A nanobody against ribosomal protein bS16

The surface covered by this nanobody comprised a short strand, two helices and neighbouring loops, with nonpolar side chains lying among charged ones. It belonged to bS16, a protein of the small ribosomal subunit, from unclassified Deltaproteobacteria. All structures and outcomes here were computed rather than measured, and real binding may differ.

Target: MATCIRLARCGMRNQPHFRVVVADSRRPVSGKFIEVIGSYNPRSADKKLSINKERFDHWKKNGACLSRTISELITNS

Starting nanobody: EVQLVESGGGLVQTGDSLRLSCAASGSTYGFLHMAWFRQAPGKQRELVARVNILDNTEYADFAKVRFTISRDTAKQTVYLQMSSLRPEDTAVYYCAVRDNKTWYWGQGTQVTVSS

Predicted starting complex, target first:
């Protein structure tokens, strides 16, 4: 299965939050994902990025690709 | 809250190997960045190696060949494998983890390398 770890927007229009999700990259299915493994709140002062490391490692070990945004957020966190 | 416990230090001879371990607790999801630092008597604390959950690593020049950092997320543990130890490696080795630009530090473990 071709999978990708990326952000998915959620929340209110004027208060955006993001989920860190695993989705099937072979079929671009809008709004569909396999698992939510974290969150990203760009307006938070101290806990902006949260990722379940065990689930992240699981999907990475099983060949999931990472979006550039996820890679950059982790690197700069 | 966040607690880091280092182990594996001790007295060894030149040329020996040691493996340091650091168990982290107090975070539901663990940490995105993990590192080892060291501080010899009379010197500033310096980076030895760091790794993130992307498995990107950075090593100090003195460590690039002889030391390897690794992690086990299930155990929330970071390791430093030290090989070909030299007397100048004698220091207190500190585990550190970072989440959202905040560093948390362990109490340190002494490594002493005799000639």
């Amino acid at each position: 299965m071709a999978t990708c770890i990326r952000l998915a927007r959620c929340g209110m229009r004027n208060q955006p939050h993001f989920r860190v999700v695993v989705a099937d990259s072979r079929r671009p299915v809008s709004g569909k994902f396999i698992e939510v493994i974290g969150s990203y709140n760009p307006r938070s002062a101290d806990k902006k990025l949260s990722i379940n490391k065990e689930r992240f490692d699981h999907w990475k070990k099983n060949g999931a690709c990472l979006s550039r945004t996820i890679s950059e957020l982790i690197t700069n966190s | 809250e966040v607690q880091l416990v280092e182990s594996g230090g001790g007295l060894v001879q030149t040329g020996d190997s040691l493996r340091l371990s650091c168990a982290a607790s107090g975070s539901t999801y663990g940490f995105l960045h993990m590192a080892w630092f060291r501080q010899a008597p009379g010197k500033q604390r310096e980076l030895v190696a760091r790794v993130n959950i992307l498995d990107n690593t950075e090593y100090a020049d003195f460590a690039k060949v002889r030391f390897t950092i690794s992690r086990d997320t299930a155990k929330q543990t970071v390791y430093l494998q030290m090989s070909s130890l030299r007397p100048e490696d004698t220091a207190v080795y500190y585990c550190a983890v970072r989440d959202n630009k905040t560093w948390y530090w362990g109490q340190g473990t002494q490594v002493t390398v005799s000639s």

Residues are numbered sequentially along each chain, without an antibody numbering scheme. In the starting model, the binder's CDR1 loop lay along target L49 to K53, CDR2 met F56, K60 and I74, and CDR3 reached K47 and the terminal S77. The starting nanobody served as the first lead.

Mutant 1. Relative to the current lead, G30T with R98K greatly weakened the predicted association with the target. Binder G30 in CDR1 had hydrogen bonded through its backbone to target K53, and R98 in CDR3 to the backbone of S77. The mutant could not be placed with confidence. Threonine restricts the backbone more than glycine, and lysine offers fewer hydrogen bond donors than arginine, so either edit might have been responsible.

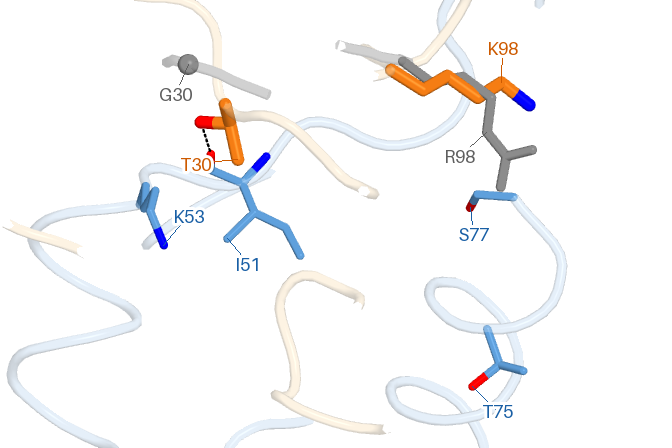
G30T and R98K near target I51, K53, T75 and S77, with old side chains in gray, new ones in orange and target residues in blue. Only one of the repeated predictions is pictured each time, with dashes for its possible hydrogen bonds; the text goes by what most predictions agree on, which may be fewer bonds.

Mutant 2. Against this target, K101E made for a much worse binder in the prediction. K101 in CDR3 had only grazed target N76 and S77, and the glutamate version had no reliable binding position. So slight a contact hardly explains the loss, though a negative charge may have been unwelcome near the target's terminal carboxylate.

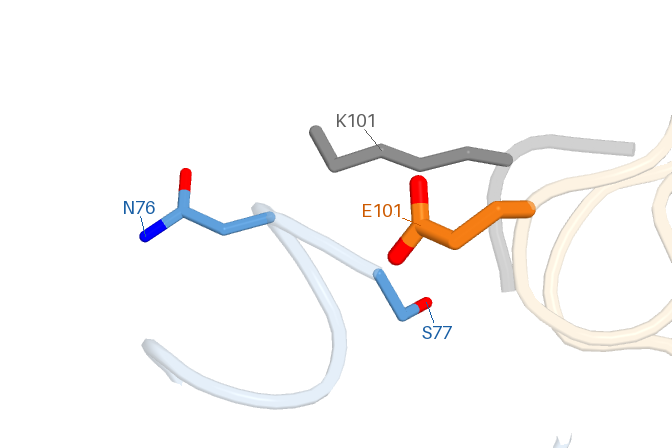
K101E, overlaid on the earlier design's pose, beside target N76 and S77.

Mutant 3. The binder was changed by M34E, and a severe impairment of binding was predicted. M34, at the end of CDR1, had made no consistent contact with the target, and the model could not settle on a complex for the mutant. The contacts offered no explanation.

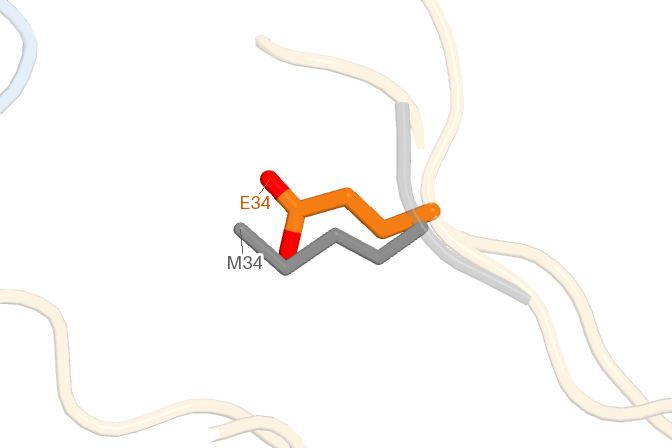
M34E, overlaid on the earlier design's pose, with no target residue close enough to draw.

Mutant 4. With Y29L and L54F together, predicted binding suffered badly. Y29 in CDR1 had rested against target S50, I51 and N52. L54 in CDR2 had lain against F56 and I74, its backbone hydrogen bonded to K60. The edits removed an aromatic ring from one loop and added one to the other, but without a dependable pose their effects could not be separated.

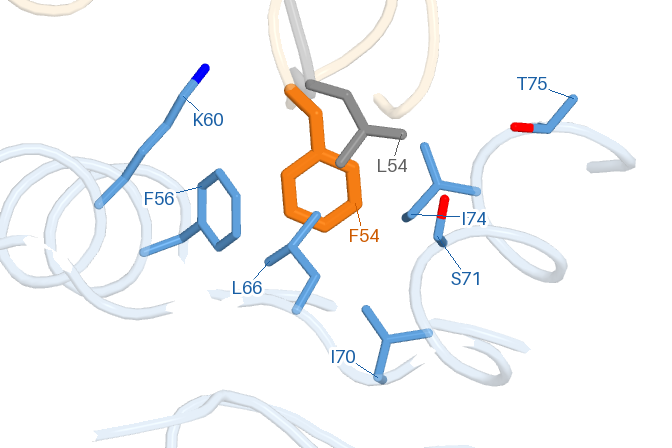
L54F among target F56, K60, L66, S71 and I74.

Mutant 5. Compared with the current lead, Y29F with L54N sharply weakened the modelled association. Phenylalanine kept the ring that had covered target S50 to N52 but lacked its hydroxyl, while asparagine put a polar amide where leucine had met F56 and I74. No trustworthy complex emerged. An amide suits such a nonpolar patch poorly, although Y29F may also have contributed.

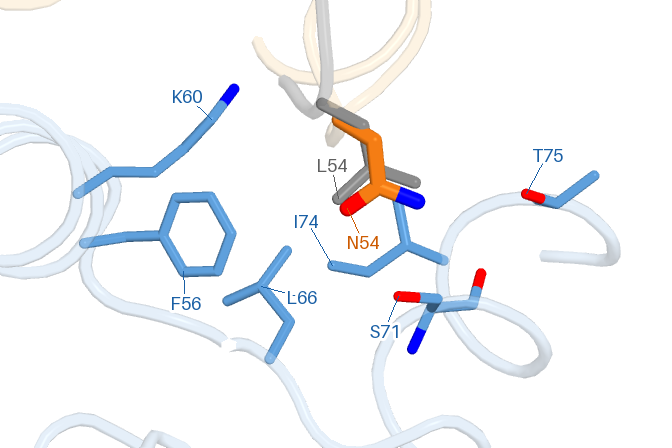
L54N, overlaid on the earlier design's pose, near target F56, K60 and I74.

Mutant 6. D55Q was expected to make a far poorer binder. D55 in CDR2 had formed a salt bridge with target K60, and the mutant's placement was uncertain. Glutamine is longer and uncharged, so the result suggested that this ion pair helped to anchor the loop.

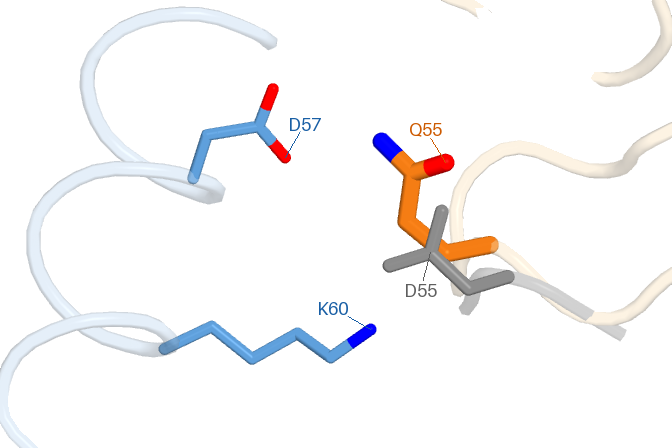
D55Q, overlaid on the earlier design's pose, near target D57 and K60.

Mutant 7. The next edit was Y29W, and what followed was a large computed impairment. Tyrosine had fitted against target S50, I51 and N52, whereas tryptophan gave no convincing pose. The larger ring may have been hard to accommodate beside the strand, and aromatic character alone did not appear sufficient.

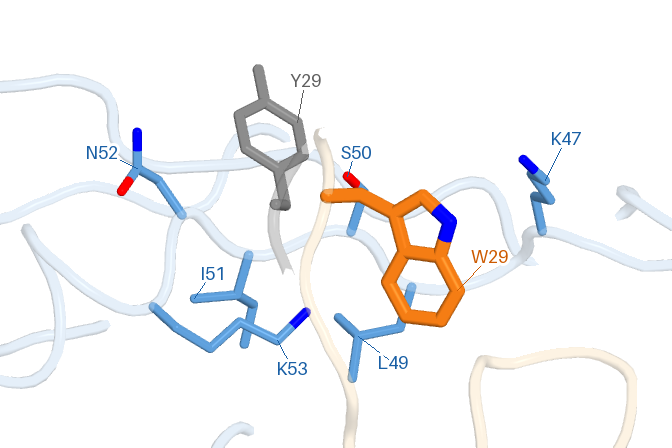
Y29W, overlaid on the earlier design's pose, along target K47 and L49 to K53.

Mutant 8. With D99Y, predicted binding improved. D99 in CDR3 had scarcely reached target L49, but tyrosine lay against D46 and K47 and hydrogen bonded to the K47 backbone. The ring probably supplied useful surface, and the edit also removed an acid from the vicinity of D46. Binder Y29 gained a backbone hydrogen bond with target I51, and binder Q76 a hydrogen bond to D57. Binder R71 no longer sat close to the like-charged K60, while N100 gave up contacts with K47 and K48. This mutant became the current lead.

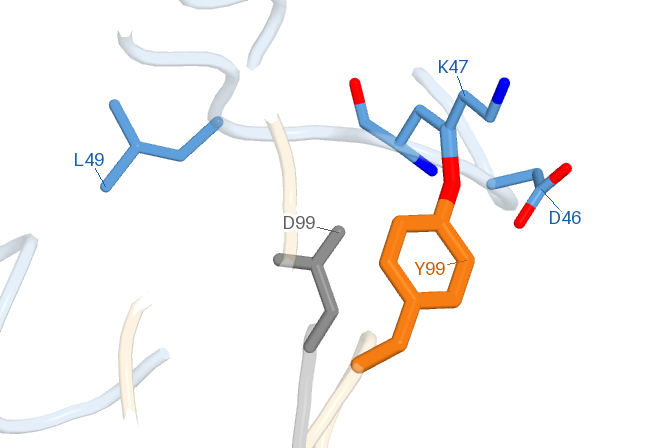
D99Y beside target D46, K47 and L49.

Mutant 9. Relative to the new lead, R98Q greatly weakened the predicted association. The arginine had hydrogen bonded to the backbone of target S77, and with glutamine no firm pose was found. Lysine had also fared badly here, albeit alongside another edit. The reach and hydrogen bonding of arginine probably suited the end of the target chain.

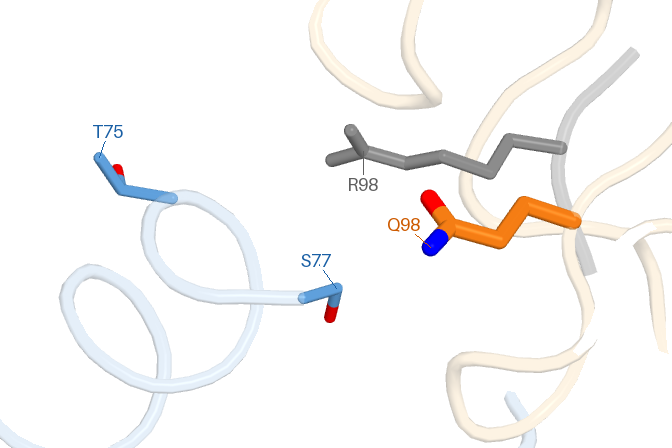
R98Q near target T75 and S77.

Mutant 10. Against the target, K101G made for an essentially unchanged binder in the model. The marginal contact with target N76 and S77 disappeared at no evident cost. The earlier result with K101E therefore seemed to reflect the added acid more than the missing lysine, although the leads differed. K101 was retained.

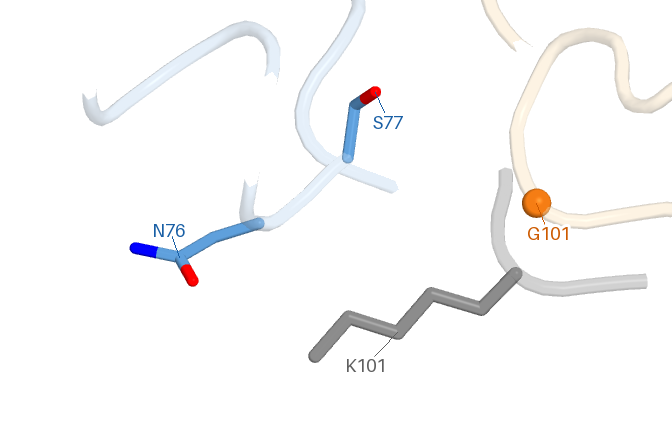
K101G near target N76 and S77.

Mutant 11. The binder was changed by T28K and N100Q, with no net effect on predicted binding. In CDR1, T28 had only brushed target K53, whereas lysine lay against N52 and formed a backbone hydrogen bond with K53. In CDR3, a hydrogen bond from N100 to the A45 backbone gave way to glutamine resting on D46. Binder Y29 lost its backbone bond with I51, and R71 again approached K60. Gains and losses may have cancelled, and neither edit was kept.

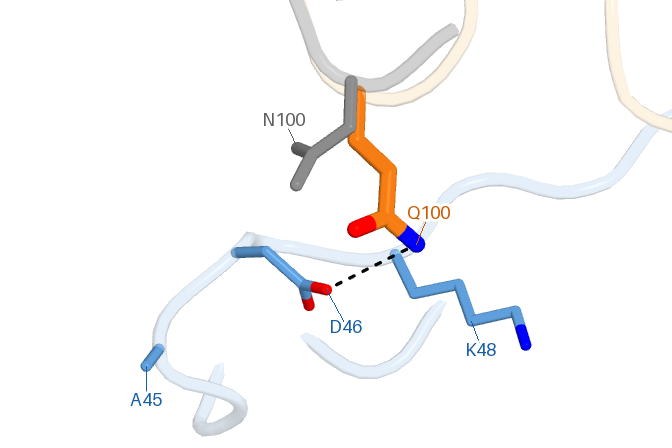
N100Q near target A45, D46 and K48.

Mutant 12. In the case of Y29N, computed binding suffered heavily. In this lead, the tyrosine had covered target S50 to N52, with a hydrogen bond to N52 and a backbone bond with I51. The asparagine mutant could not be positioned reliably, perhaps because this lead depended on the surface supplied by the ring.

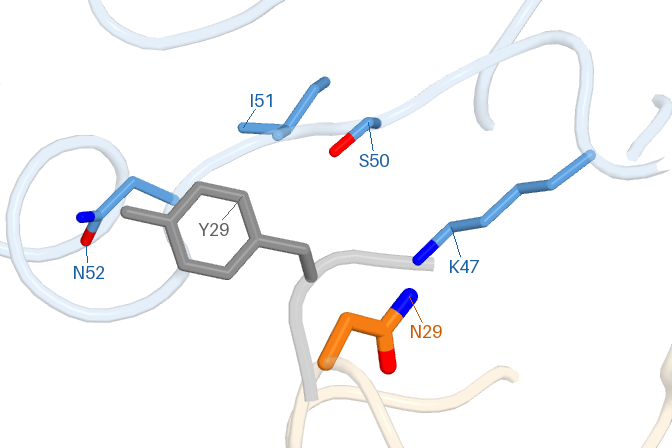
Y29N near target K47, S50, I51 and N52.

Mutant 13. Relative to the current lead, M34E strengthened the predicted association. Methionine had just reached target K53, and glutamate formed a salt bridge with it. Framework residue T73 gained contact with K53 and E54 and took the place of binder Q76 in hydrogen bonding to D57. The same edit had fared very poorly before D99Y was present, so the tyrosine may have supported a pose in which the acid could find a partner. M34E was carried forward with D99Y.

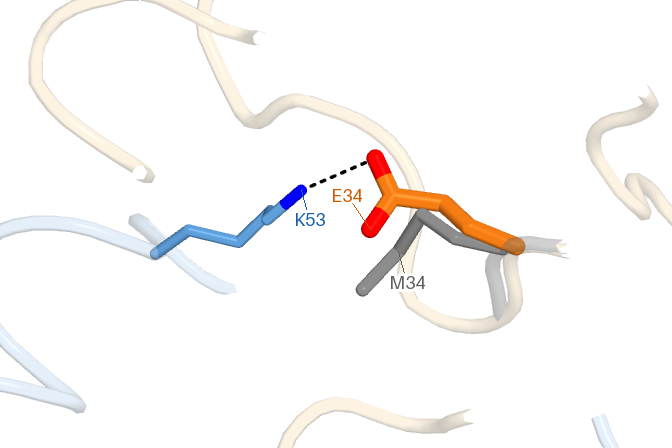
M34E beside target K53.

Mutant 14. F31V made for a binder of about the same predicted strength. This CDR1 position hydrogen bonded to target K53 through its backbone, which valine did as well as phenylalanine. The salt bridge between binder E34 and K53 was lost without clear penalty, a caution against crediting that bridge with the whole preceding gain. F31 stayed.

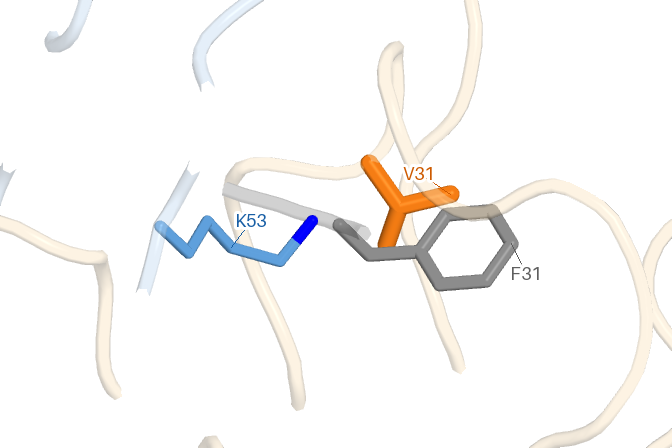
F31V beside target K53.

Mutant 15. The lead was changed by K101R, and no net effect on binding was expected. Arginine, like lysine, only skimmed target N76 and S77. Together with the glycine result, this suggested that the side chain contributed little. The edit was not adopted.

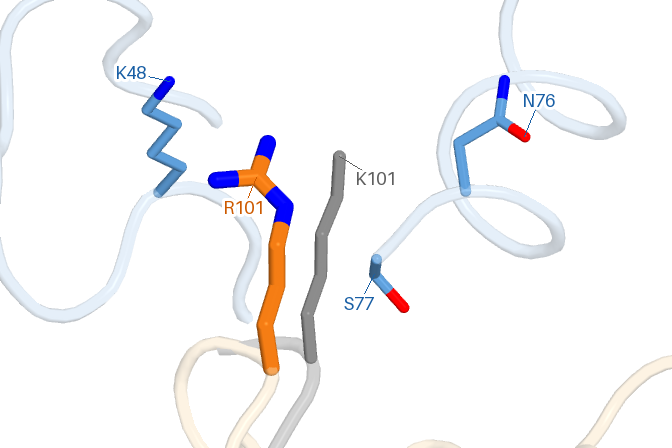
K101R near target K48, N76 and S77.

Mutant 16. With I53V and L54F in CDR2, modelled binding suffered greatly. Valine kept the isoleucine's contacts with target K53, F56 and I74 but no longer reached I51. Phenylalanine stayed against F56 and I74 and extended to L66 and S71, but the backbone bond to K60 was lost. Elsewhere, binder G30 and L32 gained contacts with I51 and I74 respectively, while F31 lost its bond to K53, T73 left K53 and E54, and R71 neared the like-charged K53. The rigid ring may have displaced the loop, or the shorter valine may have left a gap.

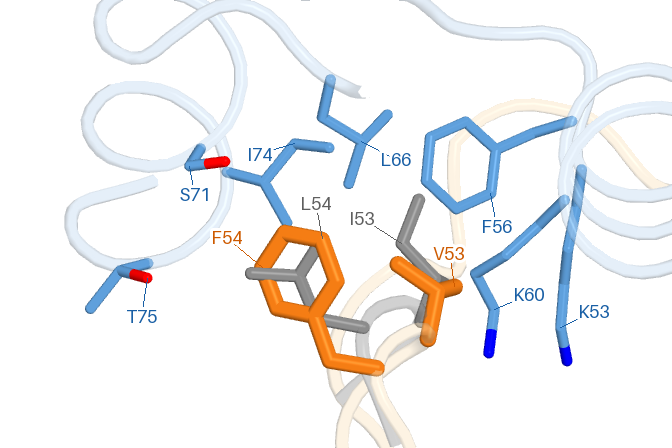
I53V and L54F among target K53, F56, K60, L66, S71 and I74.

Mutant 17. Relative to the current lead, Y29N with L54M strengthened the predicted association. Asparagine gave up the tyrosine's contacts with target S50 and N52, but lay against I51 and formed a backbone hydrogen bond with it. Methionine exchanged contact with F56 for L66 and S71, keeping I74 and the backbone bond to K60. Binder F31 also reached K47, and L32 reached I74. A flexible side chain may have fitted this patch without the disturbance seen in mutant 16. Y29N had fared badly alone in a lead lacking M34E, and L54M was never tried alone, so neither could be given sole credit. Both were kept.

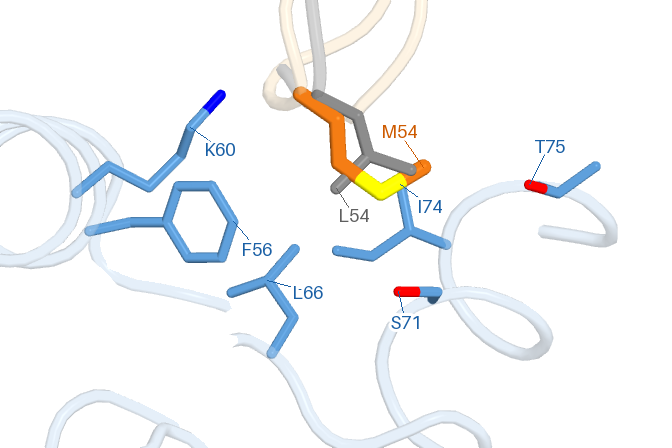
L54M among target F56, K60, L66, S71, I74 and T75.

This last mutant was the best design overall. It carried Y29N, M34E, L54M and D99Y, had a confidently modelled interface and was predicted to bind far better than the starting nanobody.

Final nanobody: EVQLVESGGGLVQTGDSLRLSCAASGSTNGFLHEAWFRQAPGKQRELVARVNIMDNTEYADFAKVRFTISRDTAKQTVYLQMSSLRPEDTAVYYCAVRYNKTWYWGQGTQVTVSS

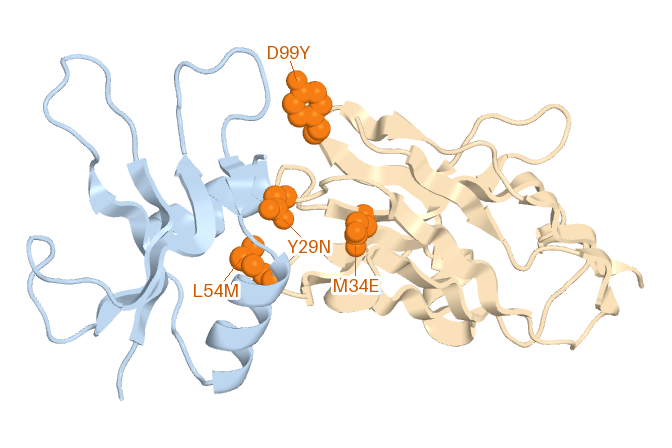
The final complex, with the target in pale blue, the binder in pale orange and the side chains that differ from the start as orange spheres.

The predictions favored a nonpolar centre, with binder L32, I53 and M54 covering target L49, I51, F56, L66 and I74. Position 54 was best served by a flexible aliphatic side chain, and mutants with phenylalanine or asparagine there all did poorly, though each carried a second edit. Around this centre, the preferred design paired charges: binder D55 with target K60, R71 with D57 and, once Y99 was present, E34 with K53. It placed that tyrosine against target D46 and K47, and hydrogen bonded to the end of the target chain through H33 and R98.

The predictions disfavored neutralizing D55, replacing R98 or putting an acid at position 101, although that position accepted glycine or arginine and position 31 accepted valine. Position 29 was sensitive to replacement, and tyrosine gave way successfully only to asparagine, in the company of E34 and M54. At positions 29 and 34, the side chain favored by the predictions depended on the rest of the binder.